# A helical minibinder against ribose 5-phosphate isomerase B

## The starting design

The starting design is a 78-residue minibinder that lays two helices against ribose 5-phosphate isomerase B from an Ignavibacteria bacterium. All structures and binding outcomes here come from computation rather than measurement.

Target sequence: MIAIGTDHRGYRLKETIKQFLDNEGLKYKDFGTYSDNSVDYPDYAKAVCENISSGESDRGILICGSGMGICIPANKYKGIRAANVLNEKMAEMTRRHNDANVICFGADFIKPETAVKCLKVFLNTDFENEERHIRRVNKVNNIIQ

Starting binder sequence: GDDDDDEDEHELYRRIRKEVKKILKEEMKERGLSKEEIKRIKLKMLIALNYDYDEFKEAYKSGNLRELVRRYLEKILR

Structure prediction before any mutation:
Amino acid sequence: MIAIGTDHRGYRLKETIKQFLDNEGLKYKDFGTYSDNSVDYPDYAKAVCENISSGESDRGILICGSGMGICIPANKYKGIRAANVLNEKMAEMTRRHNDANVICFGADFIKPETAVKCLKVFLNTDFENEERHIRRVNKVNNIIQ
Amino acid sequence: GDDDDDEDEHELYRRIRKEVKKILKEEMKERGLSKEEIKRIKLKMLIALNYDYDEFKEAYKSGNLRELVRRYLEKILR
């Protein structure tokens, strides 16, 4: 399953992405924003990351204005490897080399069509099981005690 | 308070999106489109709504949303 969350800036992009997921027959859980009192971007990053940690979802999608504000808190969660991407090559490389499990978009910096293309690449690209990449991913995973 | 403007904008977007989807379904009904073509067109229309949202808002408020959807549909179909 795929977990998706966004702040106010990304809600139109989120709805576009949900249509793509529907078209592909992919199941997802939309954590939206919570309420007026929960508009802080770390709160919906928390919901998505915890859903991945529980094992319910194996991939996450997080959106904010820049893409960076949501990526930062996501990477504070043990086992999360979040990457902010601007193009298809970045989406490919972070999967192949970094085993990223969360893709982040900045609604102010990426066109909706490009985000959908990036997401398609992200969901369909396997991690390269090479010793050097495995070793580096393991070092990343062990940063958070 | 003033934060209510963001919530009103979300609701306006949802209302416009619902109406766009309804119009699009009606406009595609008699064109002999395959299921895959319909999925592609729906996604492209939603991308257009996202990118050109101010234009869709104006058309919705002025009662011209069907004409705008038709014009985008023609662009998508060519």
């Amino acid at each position: 399953m795929i977990a998706i969350g966004t702040d106010h800036r990304g809600y139109r992009l989120k709805e576009t992405i949900k249509q793509f997921l529907d078209n592909e027959g992919l199941k997802y859980k939309d954590f939206g924003t919570y309420s007026d009192n929960s508009v802080d971007y770390p709160d919906y990053a928390k919901a998505v990351c915890e859903n991945i940690s529980s094992g319910e979802s194996d991939r996450g999608i997080l959106i904010c204005g820049s893409g960076m504000g949501i990526c930062i808190p996501a990477n504070k969660y043990k086992g999360i490897r979040a990457a902010n991407v601007l193009n298809e090559k970045m989406a490919e490389m972070t999967r192949r080399h970094n085993d990223a499990n969360v893709i982040c978009f900045g609604a102010d910096f990426i066109k909706p069509e490009t985000a959908v293309k990036c997401l398609k690449v992200f969901l369909n690209t396997d991690f390269e099981n090479e010793e050097r990449h495995i070793r580096r991913v393991n070092k990343v995973n062990n940063i958070i005690q | 308070g003033d934060d209510d403007d963001d919530e009103d904008e979300h609701e306006l977007y949802r209302r416009i999106r619902k109406e766009v989807k309804k119009i699009l379904k009606e406009e595609m009904k008699e064109r002999g489109l395959s299921k895959e073509e319909i999925k592609r067109i729906k996604l492209k229309m939603l991308i257009a709504l996202n990118y050109d949202y101010d234009e869709f808002k104006e058309a919705y408020k002025s009662g011209n949303l069907r004409e705008l959807v038709r014009r985008y549909l023609e662009k998508i179909l060519r």

The site centres on a target helix carrying Tyr11, Arg12, Glu15, Thr16, Gln19, Phe20 and Asn23, flanked by a second helix carrying Pro112, Glu113 and Val116. On the binder's first helix, His10 meets target His8 and Tyr11, Tyr13 rests against Tyr11, Arg12 and Glu15, and Arg17 forms a salt bridge with Glu15. The binder's second helix runs from Lys39, beside target Asn23, through Leu43, Leu46, Ile47 and Asn50 to Tyr51, beside target Lys111, and Tyr53, beside Arg12.

Each candidate is made from the running best and compared with it. The starting design is the first to hold that role.

## Asparagine in place of Leu46

With asparagine in place of Leu46, the modelled interaction gets weaker. The leucine, on the binder's second helix, lies against target Thr16 and Gln19, whereas the candidate has no reliable placement. Asparagine offers less nonpolar surface and is a poor helix former, and either could contribute. The starting design stays.

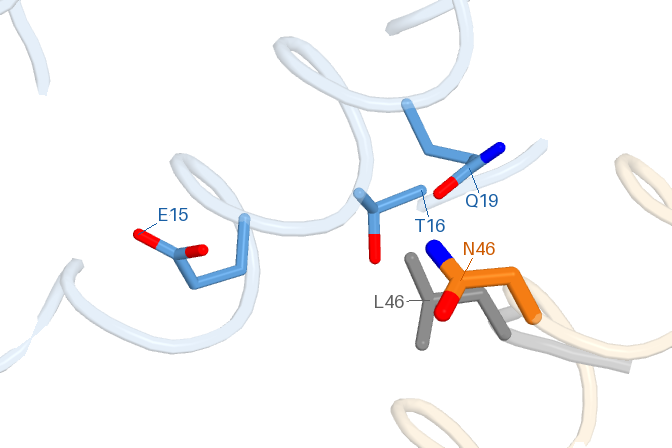
Asparagine in place of Leu46 near target Glu15, Thr16 and Gln19, with the old side chain gray, the new one orange and target residues blue, as in all close-ups. Each close-up shows one of several predicted models, with close polar atoms joined by dashes; only those that persist from model to model count as bonds in the text.

## Phenylalanine in place of Tyr13

Phenylalanine in place of Tyr13 weakens the modelled interaction and is dropped. The binder's tyrosine touches target Tyr11, Arg12 and Glu15. The substitution removes only a hydroxyl, yet the binder's position becomes uncertain. The tyrosine has no identified hydrogen bond to the target, so the contacts do not explain the loss.

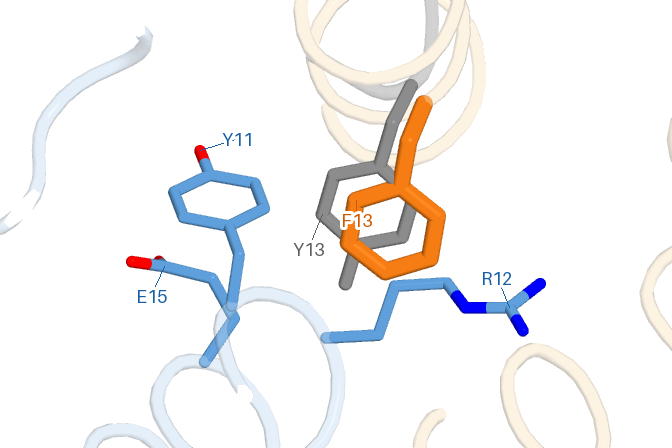
Phenylalanine in place of Tyr13, with target Tyr11, Arg12 and Glu15.

## Lysine in place of Tyr13

Lysine in place of Tyr13 gives a weaker modelled interaction, with no dependable pose. Lysine could in principle pair with target Glu15, but it gives up the flat ring and brings positive charge near target Arg12, which may outweigh that opportunity. The binder keeps its tyrosine.

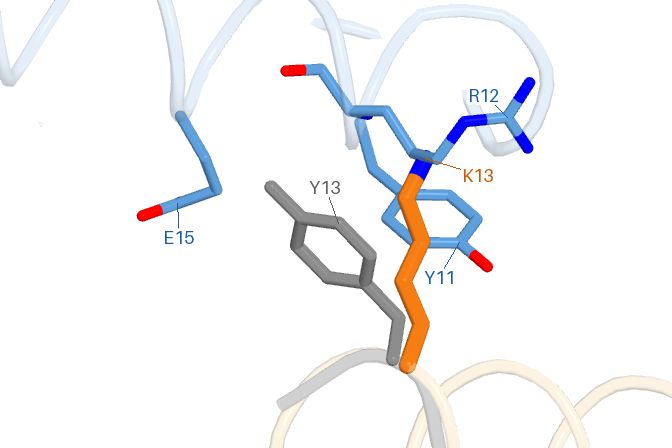
Lysine in place of Tyr13, laid onto the earlier design's pose, with target Tyr11, Arg12 and Glu15.

## Isoleucine in place of Asn50

When the binder has isoleucine in place of Asn50, the modelled interaction gets weaker. The asparagine, on the second helix, hydrogen-bonds to target Arg12 and Thr16 and touches Pro112. The candidate cannot be placed with confidence, plausibly because an isoleucine side chain cannot hydrogen-bond. It is set aside.

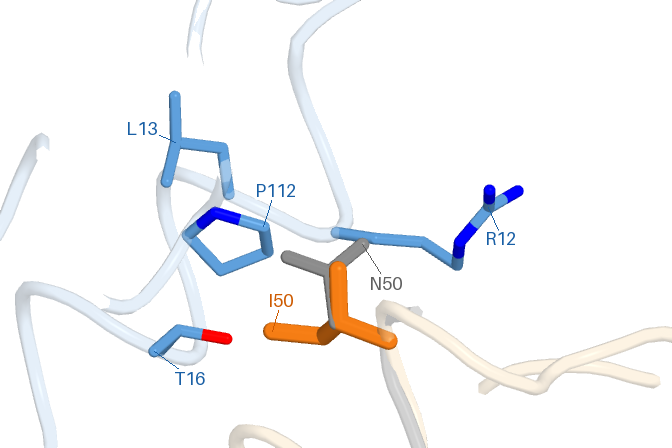
Isoleucine in place of Asn50, laid onto the earlier design's pose, with target Arg12, Leu13, Thr16 and Pro112.

## Tyrosine in place of Asp4 and asparagine in place of His10

Tyrosine in place of Asp4, together with asparagine in place of His10, weakens the modelled interaction. On the binder's first helix, Asp4 sits near the like-charged target Asp36, while His10 hydrogen-bonds to target His8 and rests against Tyr11. Losing the histidine ring may cost more than removing the repulsion gains, but the pose is uncertain and the substitutions cannot be separated. Neither is kept.

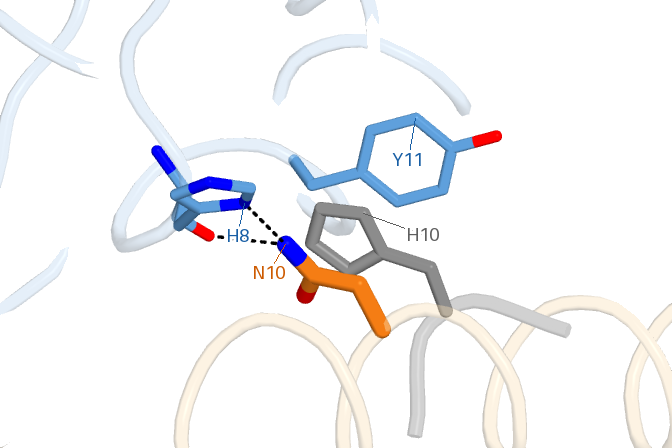
Asparagine in place of His10, with target His8 and Tyr11.

## Aspartate in place of Arg14

With aspartate in place of Arg14, the modelled interaction gets stronger. Neither residue at this first-helix position has a lasting contact with the target, so direct contacts cannot account for the gain. The charge reversal might ease repulsion among the binder's nearby arginines and lysines. This candidate becomes the running best.

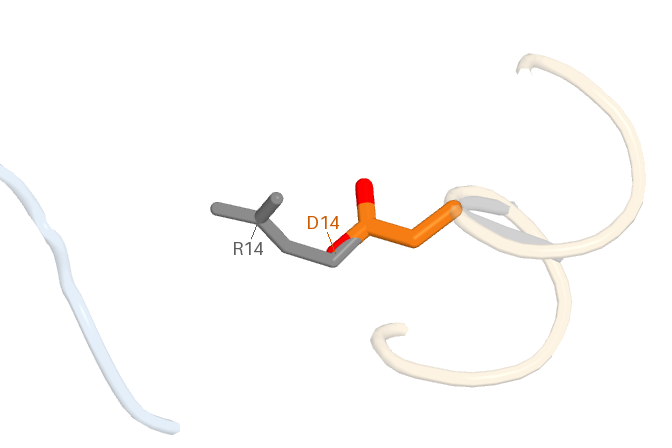
Aspartate in place of Arg14, with no target residue close enough to be drawn.

## Methionine in place of Leu46

Methionine in place of Leu46 strengthens the modelled interaction. In the running best, the binder's leucine leans only on target Gln19. Methionine reaches Glu15 as well, and its backbone hydrogen-bonds to Thr16. Elsewhere, binder Glu7 no longer lies close to the like-charged target Asp36. The flexible, unbranched side chain probably lets the helices settle together more comfortably. Met46 is carried forward alongside Asp14.

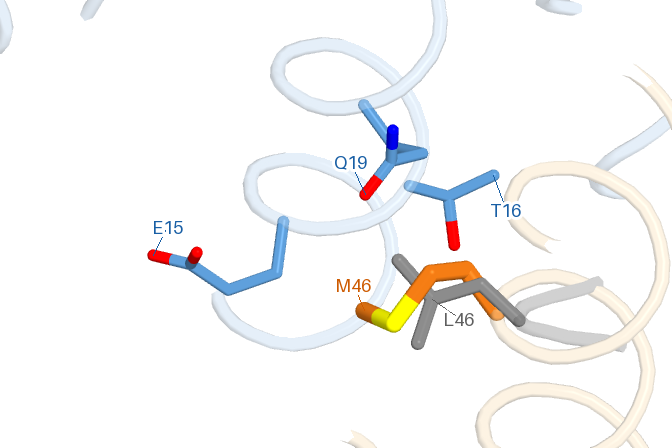
Methionine in place of Leu46, with target Glu15, Thr16 and Gln19.

## Histidine in place of Arg17

Histidine in place of Arg17 makes the modelled interaction much weaker. The histidine still touches target Glu15, but the arginine's salt bridge is gone, as is a hydrogen bond from binder Lys21 to target Gln19. Histidine is shorter and mostly uncharged at neutral pH, so the lost charge pair is the likely cause. Arg17 stays.

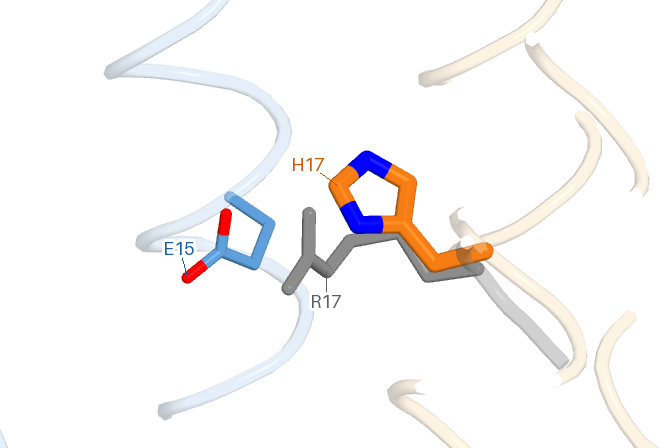
Histidine in place of Arg17, with target Glu15.

## Histidine in place of Lys21

With histidine in place of Lys21, the modelled interaction is about the same. This first-helix position loses its hydrogen bond to target Gln19, while binder Asp14 now touches target Tyr11 and Met46 touches Thr16. The lysine's bond appears dispensable, or is offset by these new contacts. The running best is unchanged.

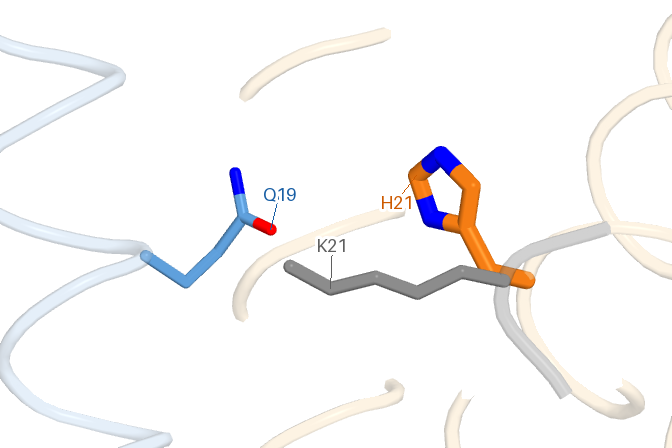
Histidine in place of Lys21, with target Gln19.

## Isoleucine in place of Leu43

The modelled interaction gets much weaker with isoleucine in place of Leu43. The binder's leucine nestles among target Gln19, Phe20 and Val116, spanning both target helices, and the candidate has no trustworthy pose. Isoleucine is the same size but branches nearer the backbone, which suggests that this patch selects for shape as well as hydrophobicity. Leu43 is retained.

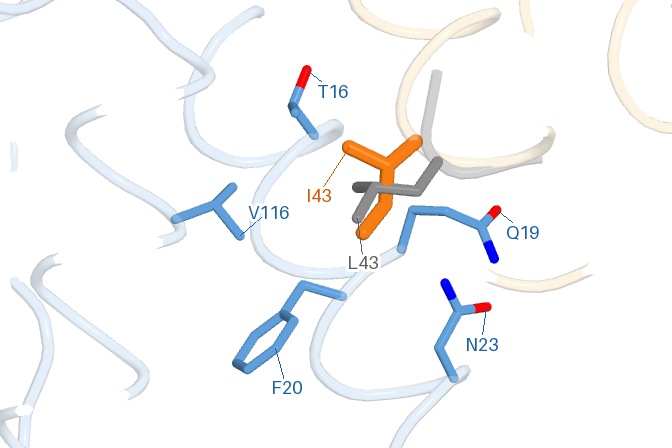
Isoleucine in place of Leu43, with target Thr16, Gln19, Phe20, Asn23 and Val116.

## Arginine in place of Tyr13 and histidine in place of Lys21

Combining arginine in place of Tyr13 with histidine in place of Lys21 greatly weakens the modelled interaction. The binder loses its ring against target Tyr11, Arg12 and Glu15 and its lysine beside Gln19, and no longer docks convincingly. Because His21 alone makes little difference in this same background, Arg13 is the likelier cause, echoing lysine at that position. Both are discarded.

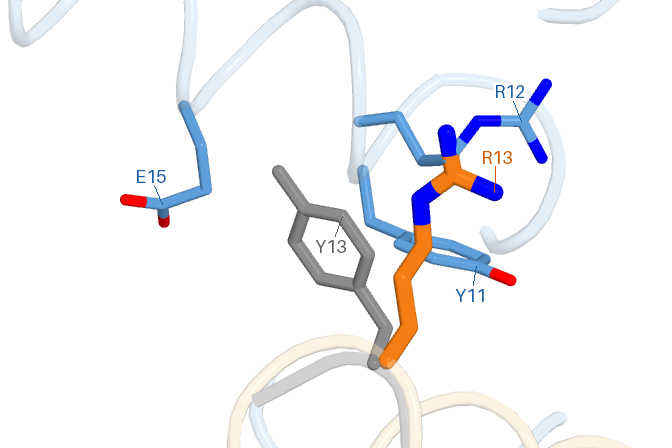
Arginine in place of Tyr13, laid onto the earlier design's pose, with target Tyr11, Arg12 and Glu15.

## Threonine in place of Asn50

Given threonine in place of Asn50, the modelled interaction gets stronger. Threonine preserves the hydrogen bonds to target Arg12 and the contact with Pro112. It also bonds to Thr16, which the asparagine does in the starting design but no longer does in the running best. Binder Met46 gains contact with Thr16, while Lys21 lets go of Gln19.

Threonine and isoleucine both branch near the backbone, so their opposite outcomes, although in different backgrounds, point to the value of a compact side chain with a hydroxyl. Thr50 joins the running best.

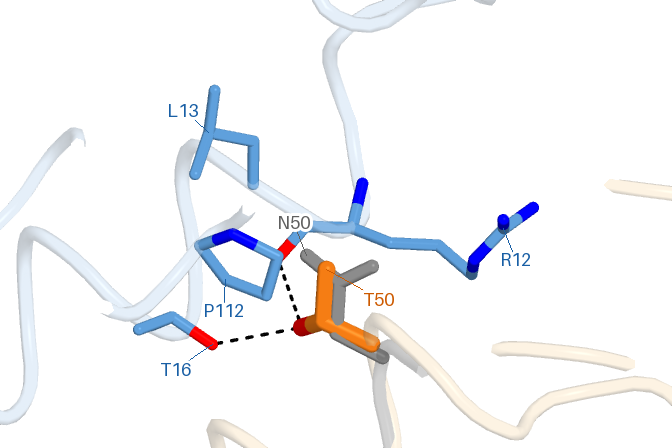
Threonine in place of Asn50, with target Arg12, Leu13, Thr16 and Pro112.

## Phenylalanine in place of Tyr13, with Thr50 present

Phenylalanine in place of Tyr13 leaves the modelled interaction essentially unchanged. The ring keeps the tyrosine's contacts with target Tyr11, Arg12 and Glu15, and binder Lys21 regains its bond to Gln19. The same substitution is harmful in the starting design, so its effect seems to depend on the rest of the binder. Here the ring appears sufficient, but with no gain, Tyr13 stays.

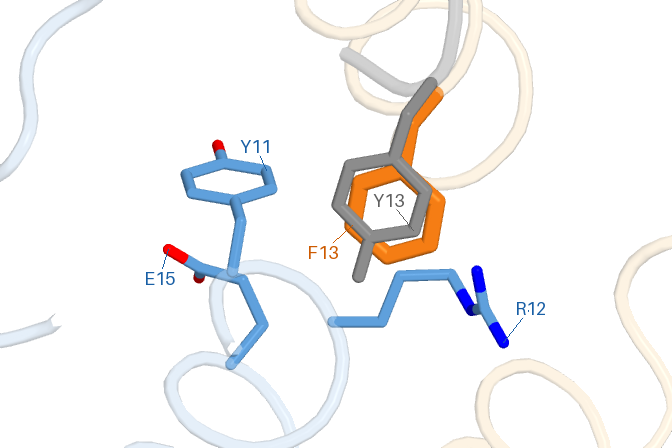
Phenylalanine in place of Tyr13, with target Tyr11, Arg12 and Glu15.

## Phenylalanine in place of Leu43

With phenylalanine in place of Leu43, the modelled interaction gets much weaker. The ring still meets target Phe20 and Val116 but trades Gln19 for Thr16, and binder Ile47 loses touch with target Pro112. The return of binder Lys21's bond to Gln19 does not compensate. As with isoleucine, a mismatch in shape is likely, here with extra bulk disturbing the neighbouring contacts. The leucine stays.

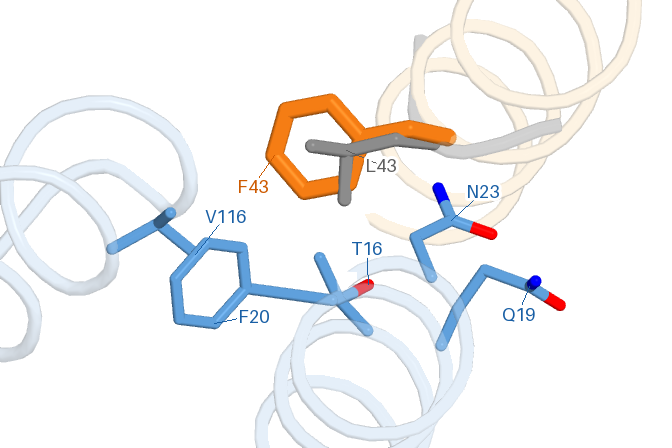
Phenylalanine in place of Leu43, with target Thr16, Gln19, Phe20, Asn23 and Val116.

## Proline in place of Lys42 and serine in place of Ile47

Proline in place of Lys42 and serine in place of Ile47 together weaken the modelled interaction. The binder's lysine rests on target Gln19 and its isoleucine on Pro112 and Glu113, whereas the replacements only graze the target. Binder Lys44 gains a salt bridge with Glu113 and Lys21 bonds to Gln19, but these are not enough. Lost packing and proline's tendency to disrupt helices are both plausible causes. Neither substitution goes forward.

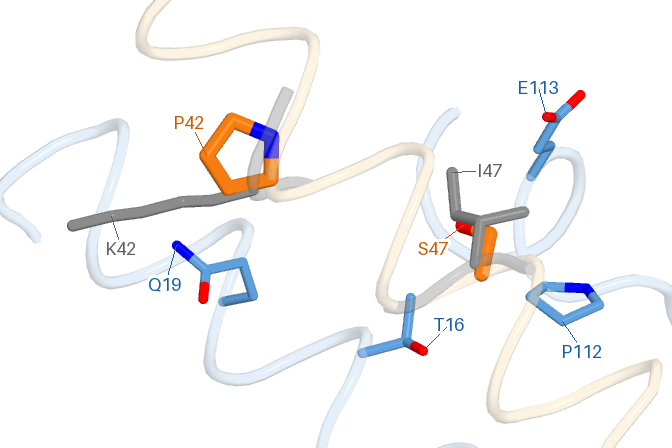
Proline in place of Lys42 and serine in place of Ile47, with target Thr16, Gln19, Pro112 and Glu113.

## Phenylalanine in place of Tyr13 and glutamate in place of Tyr51

The modelled interaction holds about level with phenylalanine in place of Tyr13 and glutamate in place of Tyr51. Binder Phe13 again keeps the ring contacts, and Lys21 bonds to target Gln19. On the second helix, Glu51 retains the tyrosine's contact with target Pro112 but loses Lys111, forming no salt bridge despite the opposite charge. Since Phe13 alone is neutral here, position 51 seems tolerant. The running best stands.

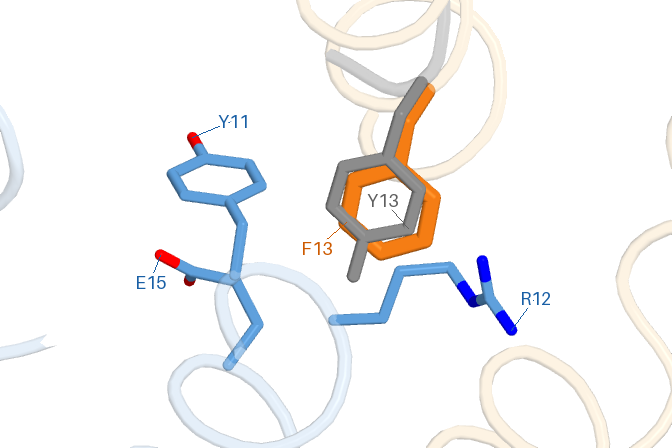
Phenylalanine in place of Tyr13, with target Tyr11, Arg12 and Glu15.

## Glutamate in place of Arg40

Glutamate in place of Arg40 makes little difference to the modelled interaction. Both side chains, on the binder's second helix, merely brush target Asn23, which probably explains the indifference to charge. The substitution is not adopted.

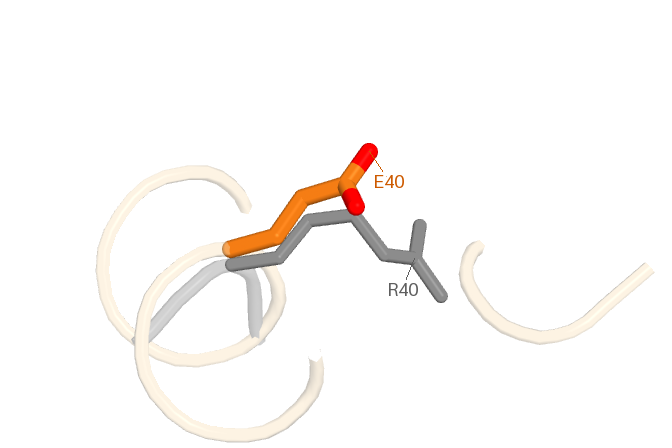
Glutamate in place of Arg40, with no target residue close enough to be drawn.

## Glutamine in place of Lys21 and serine in place of Met46

With glutamine in place of Lys21 and serine in place of Met46, the modelled interaction gets stronger. Binder position 21 goes from skimming target Gln19 to having no persistent contact. Ser46 gives up target Glu15, keeps the packing on Thr16 and Gln19 and the backbone hydrogen bond to Thr16, and adds a side-chain bond to that same threonine.

The new bond is an appealing explanation, though polarity alone seems insufficient given the earlier result with asparagine. Neither substitution is tested alone, so the credit belongs to the pair, and both enter the running best.

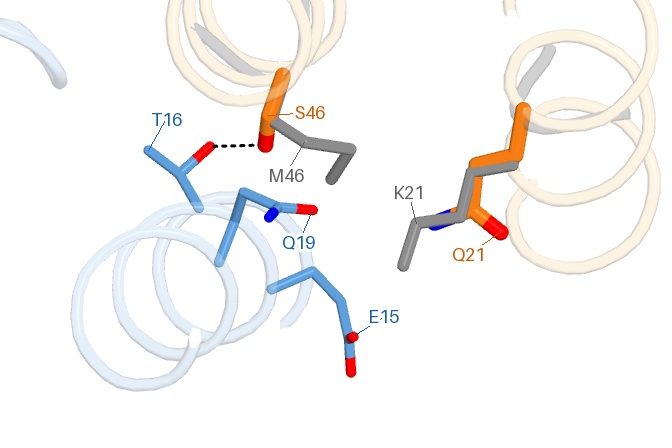
Serine in place of Met46 and glutamine in place of Lys21, with target Glu15, Thr16 and Gln19.

## Glutamate in place of Arg40, with Gln21 and Ser46 present

Glutamate in place of Arg40 again leaves the modelled interaction about where it is. Either binder residue makes only glancing contact with target Asn23, consistent with a peripheral position. Arg40 remains.

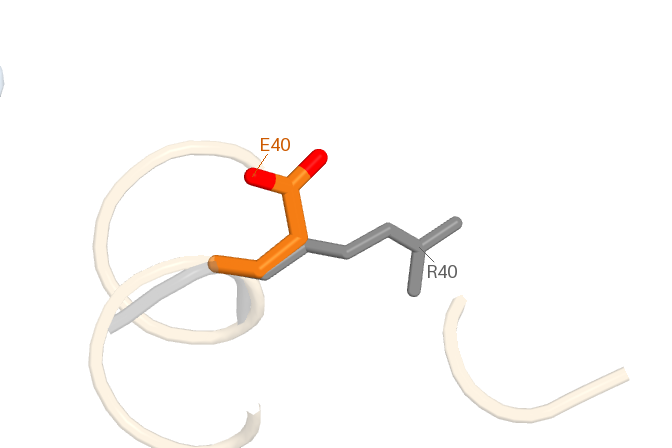
Glutamate in place of Arg40, with no target residue near enough to be shown.

## The final design

The best design overall carries aspartate in place of Arg14, glutamine in place of Lys21, serine in place of Leu46 and threonine in place of Asn50. Its modelled interaction is much stronger than the starting design's, and its interface is predicted with confidence.

Final binder sequence: GDDDDDEDEHELYDRIRKEVQKILKEEMKERGLSKEEIKRIKLKMSIALTYDYDEFKEAYKSGNLRELVRRYLEKILR

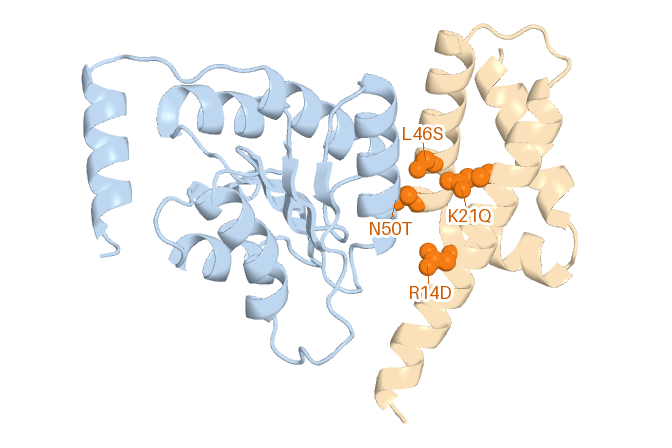
The whole final complex, with the target pale blue, the binder pale orange and the side chains that differ from the start as orange spheres.

## What this target wants from a binder

On the binder's first helix, the predictions favor an aromatic ring at position 13 against target Tyr11, Arg12 and Glu15, with tyrosine the safer choice, and arginine at 17 to pair with Glu15. They also favor aspartate over arginine at 14, for reasons the contacts leave open.

On the second helix, they favor leucine at 43 against target Gln19, Phe20 and Val116, and small hydroxyl-bearing residues facing Thr16: threonine at 50, and serine at 46 when accompanied by Gln21. Methionine also improves on leucine at 46. Binder positions 21, 40 and 51 appear more forgiving.

The predictions argue against positive charge at binder position 13, histidine at 17, isoleucine or phenylalanine at 43, asparagine at 46 and isoleucine at 50. With less certainty, since these are changed only in pairs, they favor keeping the binder's His10, Lys42 and Ile47, and keeping proline out of the second helix.